Engineer: The binder covers a mostly helical, largely hydrophobic surface of a Burkholderiaceae transposase family protein.

The target is: MSPGKQLIMRLSAIEDPRVVGRTWHRLIDILSIALFSVLAGAQGWDEMEEWGIAHEARLQQYLELPHGIPGHDTIRRVFEVLDPKQLDTCL

The starting minibinder is: MSEAEKEILELFKQLVEILKDVNGVSEEEAKKKTKETMERMIEAMLSESEEEEGGEPFKILFKALFNEEDAEEFREAFRKIFGEEEQ

A model of the two together, with the target as the first chain:
């Protein structure tokens, strides 16, 4: 297994907190795009989406992407749900 | 070599390959960017303050890659492997 696919497998350990049947994009694809884009220098949700679109063909060698690249608000919402500290900012 | 050092080196290699394969950058540039990003992820996880940046993807990504309870151990391992220039 290639190093890149091993990395994606490590990310797959995160459980998807979203309601079953209400998800369009796979959690593993969202996490991978966020990680890879930040690694490449993305500094916000919009840049993560833009990076994903620019590299979609290459990303398909690692990711299924059944519905293409998630939009920036999808990426943001998933990370907000996964990060209890953002939910705790209301505390 | 400790388990933490082994994991840091393995993650480093995995991220370097992603940068090279997806972004097409040189191995030298990929290593530099990867070191910077890994350091930021580790420091973000170890931040004890309730900062407004607490929702940063670095903390989520760190949790996916490592056990949160071992973050200080990973910082020490990272600095042992990559951080000698400070000294």
């Amino acid at each position: 297994m290639s190093p890149g696919k091993q990395l994606i497998m490590r990310l797959s350990a995160i459980e998807d907190p979203r309601v079953v049947g209400r998800t369009w994009h796979r959690l593993i694809d969202i996490l991978s795009i966020a990680l890879f884009s930040v690694l490449a220098g993305a500094q916000g949700w919009d840049e993560m989406e833009e990076w994903g679109i620019a590299h979609e063909a290459r990303l398909q060698q690692y990711l299924e992407l059944p519905h293409g690249i998630p939009g920036h608000d999808t990426i943001r919402r998933v990370f907000e749900v996964l990060d209890p500290k953002q939910l705790d900012t209301c505390l | 070599m400790s388990e933490a050092e082994k994991e840091i080196l393995e993650l480093f290699k995995q991220l370097v390959e992603i940068l090279k394969d997806v972004n097409g950058v040189s191995e030298e540039e990929a290593k530099k960017k990867t070191k910077e990003t890994m350091e930021r992820m580790i420091e973000a996880m170890l931040s004890e303050s309730e900062e407004e940046e607490g929702g940063e993807p670095f903390k989520i990504l760190f949790k996916a890659l490592f056990n949160e309870e071992d973050a200080e151990e990973f910082r020490e391992a990272f600095r042992k492997i990559f951080g000698e220039e400070e000294q």

Analyst: No binder here has been made or assayed; every structure and outcome is a prediction.

Engineer: With the start as the reference, what about D21N, E51N, A64I and L65F?

Analyst: That design is expected to be a weaker binder. In helix 3, Phe65 adds target Leu7 and Leu35, while Ile64 trades target Leu11 for Leu31. In helix 1, Asn21 loses a backbone hydrogen bond to target Arg58, and loop residue 51 leaves the interface. No single cause stands out.

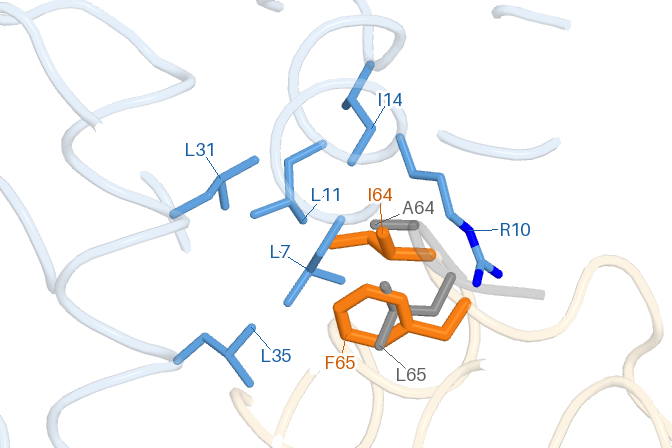
L65F and A64I near target Leu7, Leu11, Ile14 and Leu35, with old side chains gray, new ones orange and target residues blue. Dashes in these pictures mark polar contacts in a single prediction; the discussion ignores those that don't recur across predictions.

Engineer: And I18M, E50D, E51K and I60T?

Analyst: A far weaker binder is expected, with no reliable placement. The loop glutamates contributed little, but Ile18 in helix 1 met target Phe36, Leu39 and Tyr62, and Ile60 in helix 3 met target Phe79 and Leu82. Disturbing those hydrophobic contacts may be the cost.

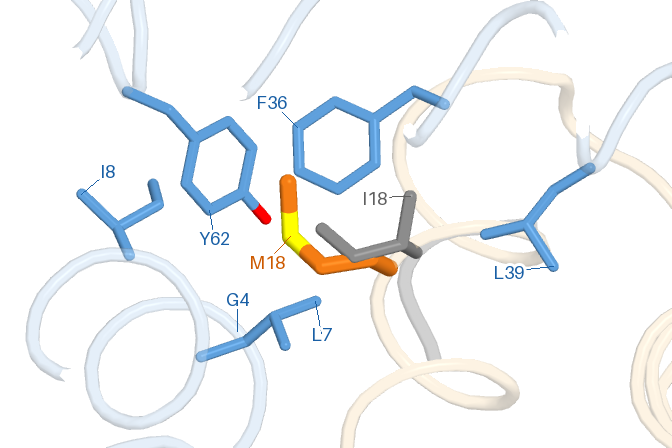
I18M near target Phe36, Leu39 and Tyr62.

Engineer: What about D21W with A64W?

Analyst: It is expected to be a weaker binder, and its position is uncertain. Asp21 hydrogen-bonded to target Tyr62, and Ala64 sat against target Leu11 and Ile14. Tryptophan may be too bulky at either site.

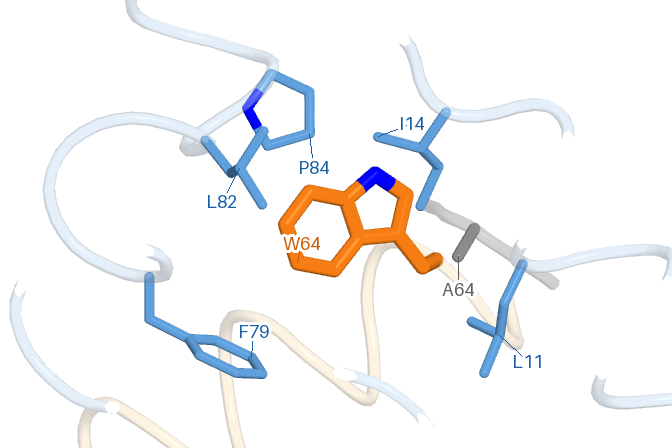
A64W near target Leu11, Ile14 and Phe79.

Engineer: E17R and N23L, both in helix 1?

Analyst: Expect a far weaker binder, again without a dependable structure. Glu17 touched target Pro3 and Asn23 touched target Trp51. The charge reversal or the lost polar group could be responsible.

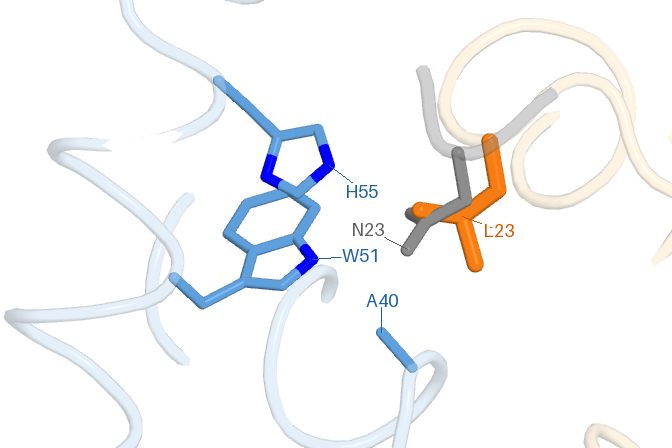
N23L near target Ala40, Trp51 and His55.

Engineer: How do I18V, D21N, E56K and P57F fare?

Analyst: This design is expected to be a stronger binder and becomes the reference. In helix 3, Phe57 keeps proline's contacts with target Trp45, Met48 and Phe79 and adds Ala34 and Val38, plausibly filling that hydrophobic patch better. Val18 retains target Phe36 and Tyr62, Asn21 keeps its hydrogen bonds, and Lys56 stays peripheral. The credit cannot be divided.

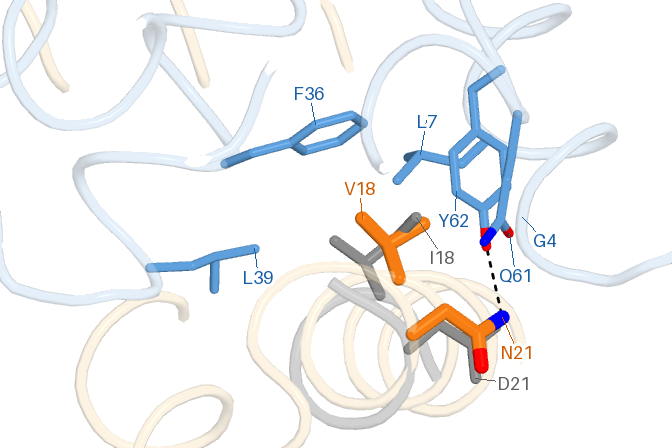
I18V and D21N near target Leu7, Phe36 and Tyr62.

Engineer: Then N23E with F57L?

Analyst: Predicted binding is essentially unchanged, so the reference stays. Leu57 loses target Ala34, Val38 and Met48, while Glu23 keeps the hydrogen bond to target Trp51 and gains Ala40. A loss and a gain may cancel.

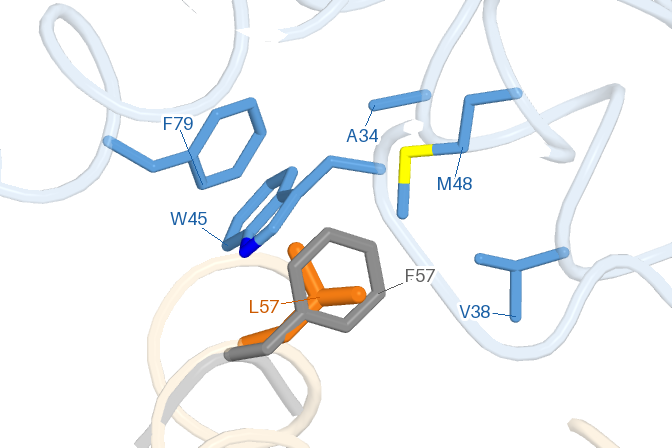
F57L near target Val38, Trp45, Met48 and Phe79.

Engineer: And N23E with A64I?

Analyst: A stronger binder is expected, and both mutations carry forward. Glu23 hydrogen-bonds to target His55 as well as Trp51, and makes a backbone hydrogen bond to Arg58. Ile64 simply keeps alanine's contact with target Ile14. Glutamate's longer reach is a plausible explanation, though neither mutation appears alone.

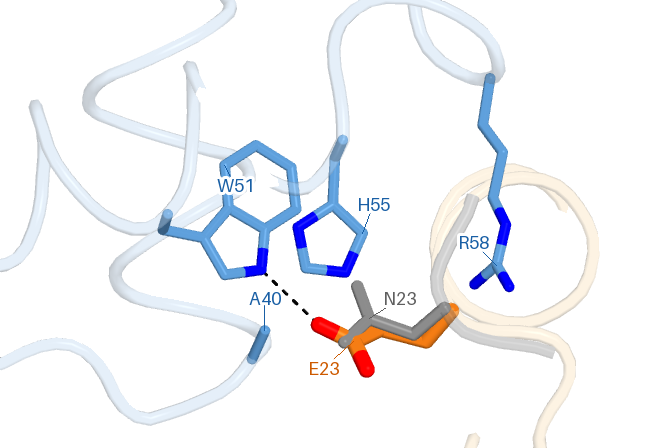
N23E near target Trp51, His55 and Arg58.

Engineer: What of N21H and T34L?

Analyst: The design is expected to be a much weaker binder. His21 still hydrogen-bonds to target Tyr62, but its backbone bond moves from target Gln61 to Arg58. Binder Val18 loses Tyr62, and Glu17 loses target Gly4. Position 34, in helix 2, only grazes target Leu39 either way, so the ring may be displacing helix 1.

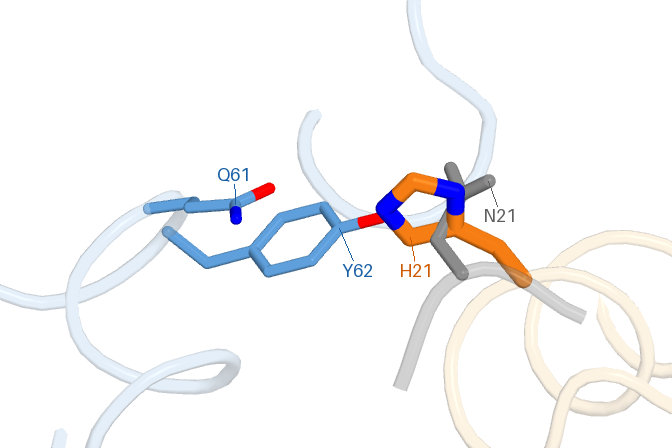
N21H near target Gln61 and Tyr62.

Engineer: E7K and G54M?

Analyst: The pair is expected to give a stronger binder, making it the new reference. Position 7, in helix 1, has no lasting contact before or after. Met54 brushes target Val38, Gln43, Gly44 and Met48, where glycine offered nothing. Such light contacts explain little; replacing glycine might also steady helix 3.

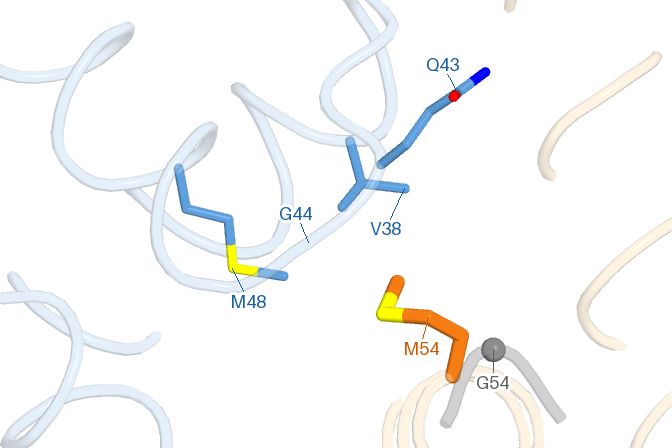
G54M near target Val38, Gln43, Gly44 and Met48.

Engineer: What about L15M with L61F?

Analyst: The expectation is a weaker binder. In helix 1, Met15 keeps target Leu39 but loses Leu35. In helix 3, Phe61 adds target Leu11, Leu31 and Ala34 to Leu35 and Phe79, yet binder Leu65 loses its backbone hydrogen bond to target Arg10. More contact need not mean a better fit.

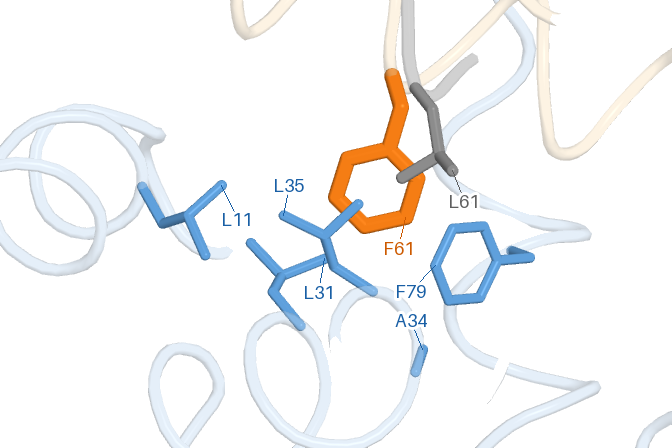
L61F near target Leu11, Leu31, Leu35 and Phe79.

Engineer: And L15M with E43K?

Analyst: It is expected to bind about as well as the reference, which stands. Met15 again loses target Leu35, while binder Glu10 gains a salt bridge to target Arg10. Position 43, in helix 2, stays off the interface. Methionine seems tolerable here.

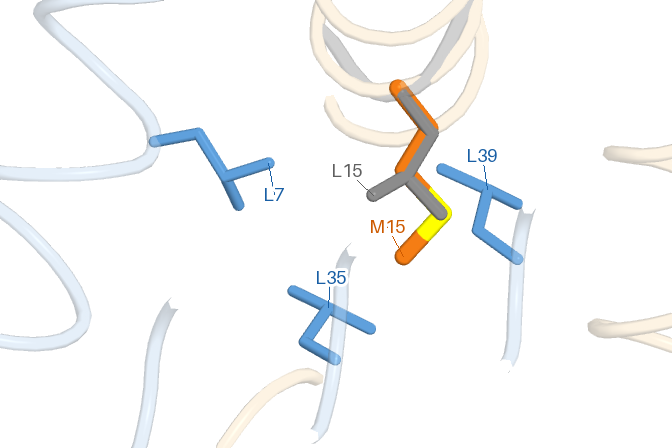
L15M near target Leu7, Leu35 and Leu39.

Engineer: How about N21Y and E23D?

Analyst: That is expected to be a far weaker binder. Tyr21 lies against target Arg58, Gln61 and Tyr62 but loses the hydrogen bond to Tyr62, and binder Val18 loses that residue too. The shorter Asp23 keeps its hydrogen bonds but fits less closely against target His55. As with histidine, a ring at 21 may crowd the site.

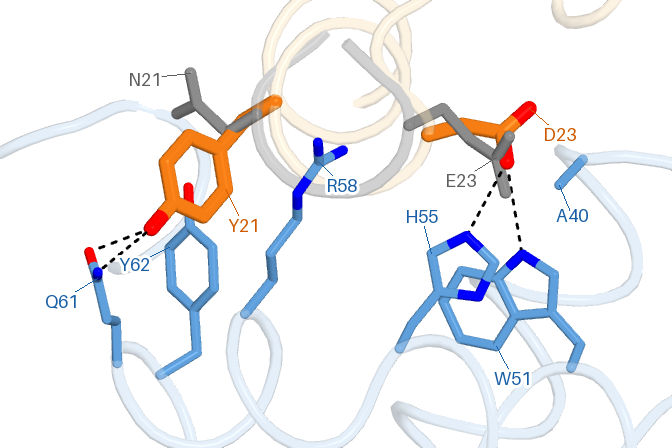
E23D and N21Y near target Trp51, His55, Gln61 and Tyr62.

Engineer: K13E with L61F?

Analyst: No real change in binding is expected, and neither is kept. Glu13, in helix 1, sits closer to target Pro3 than lysine did. Phe61 gains target Leu11 and Leu31, while binder Leu65 loses target Leu35. The earlier setback with Phe61 therefore seems to depend on the accompanying mutation.

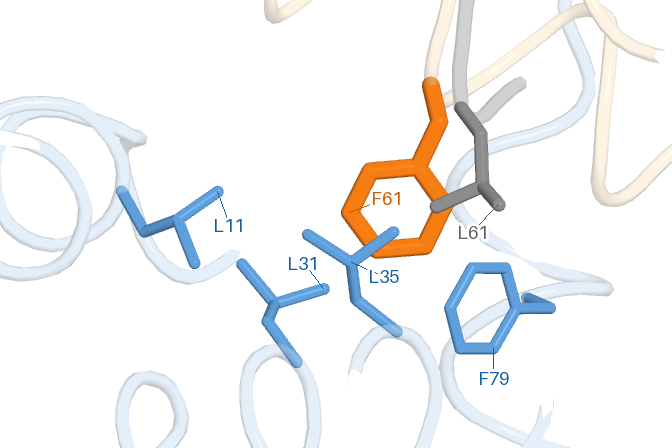
L61F near target Leu11, Leu31, Leu35 and Phe79.

Engineer: And K13E with E68K?

Analyst: Predicted strength again stays level, as does the choice of reference. Glu13 meets target Pro3. Lys68, in a loop, removes a like-charge pairing with target Asp88 and touches Asp88 and Cys90. Relieving repulsion at this edge apparently offers little.

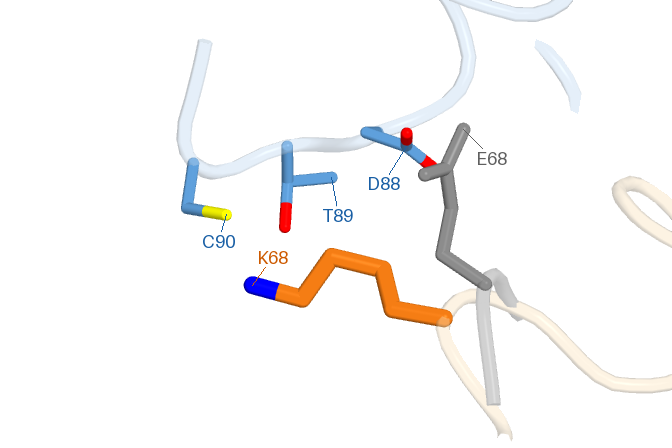
E68K near target Asp88, Thr89 and Cys90.

Engineer: What about L19I and E23L?

Analyst: A much weaker binder is expected. In helix 1, Ile19 keeps target Leu39 but loses Ala40. Leu23 touches target Ala40 and Trp51 but cannot hydrogen-bond through its side chain, and binder Asn21 loses its bonds to target Gln61 and Tyr62. That polar network probably helps hold the helix end.

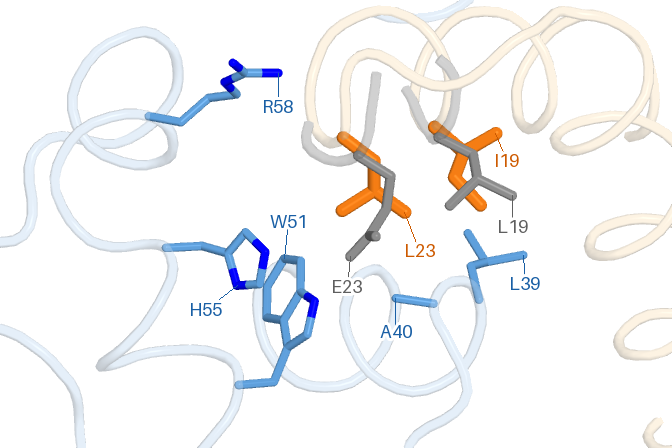
E23L and L19I near target Leu39, Ala40, Trp51 and His55.

Engineer: And L15M, E23V, M54N and F57I?

Analyst: This design is expected to be a far weaker binder. Val23 touches only target Trp51, without glutamate's hydrogen bonds. Ile57 gives up target Ala34 and Val38, Asn54 only skims target Gly44, and Met15 loses target Leu35. Several losses may add up.

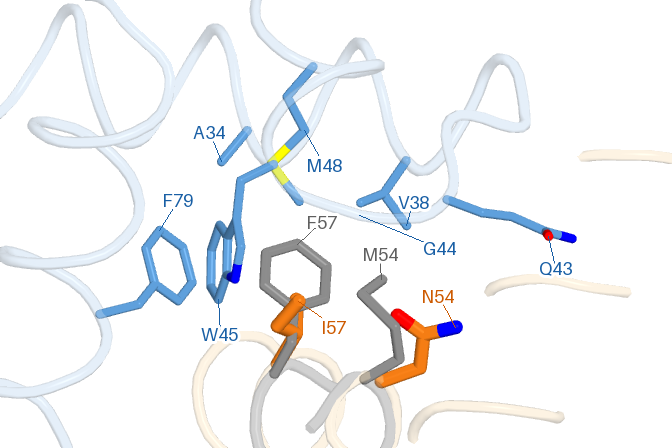
F57I and M54N near target Val38, Gly44, Trp45 and Phe79.

Engineer: Which design comes out best overall?

Analyst: The one carrying E7K, I18V, D21N, N23E, G54M, E56K, P57F and A64I. It is expected to be a far stronger binder than the start, with a confidently modelled interface.

Its sequence is: MSEAEKKILELFKQLVEVLKNVEGVSEEEAKKKTKETMERMIEAMLSESEEEEMGKFFKILFKILFNEEDAEEFREAFRKIFGEEEQ

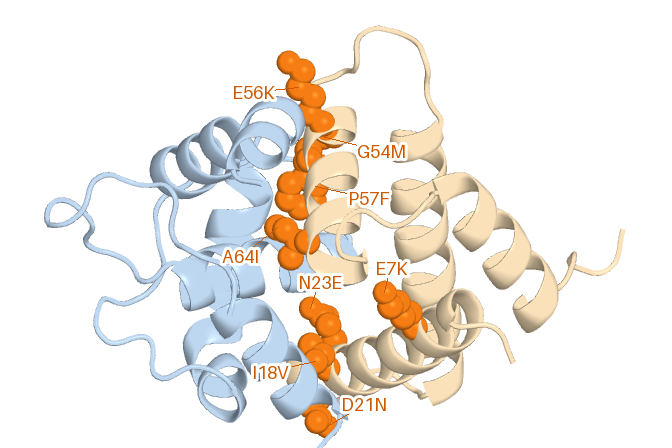
The whole final complex, with the target pale blue, the binder pale orange and side chains that differ from the start as orange spheres.

Engineer: What does this target want from a binder?

Analyst: The predictions favor hydrophobic side chains from two helices. In helix 1, Leu15, Val18 and Leu19 cover target Leu35, Phe36, Leu39 and Ala40. In helix 3, Phe57 spans the patch around target Trp45 and Phe79, with Met54 at its rim, while Ile60, Leu61, Ile64 and Leu65 continue the nonpolar face.

They also favor a polar end to helix 1: a compact asparagine at 21 for target Tyr62, and glutamate at 23 for target Trp51 and His55. Most mutations come in groups, so individual roles remain inferences. On that basis, the predictions favor avoiding rings at 21, hydrophobic residues at 23, tryptophan at 64 and a polar residue at 60.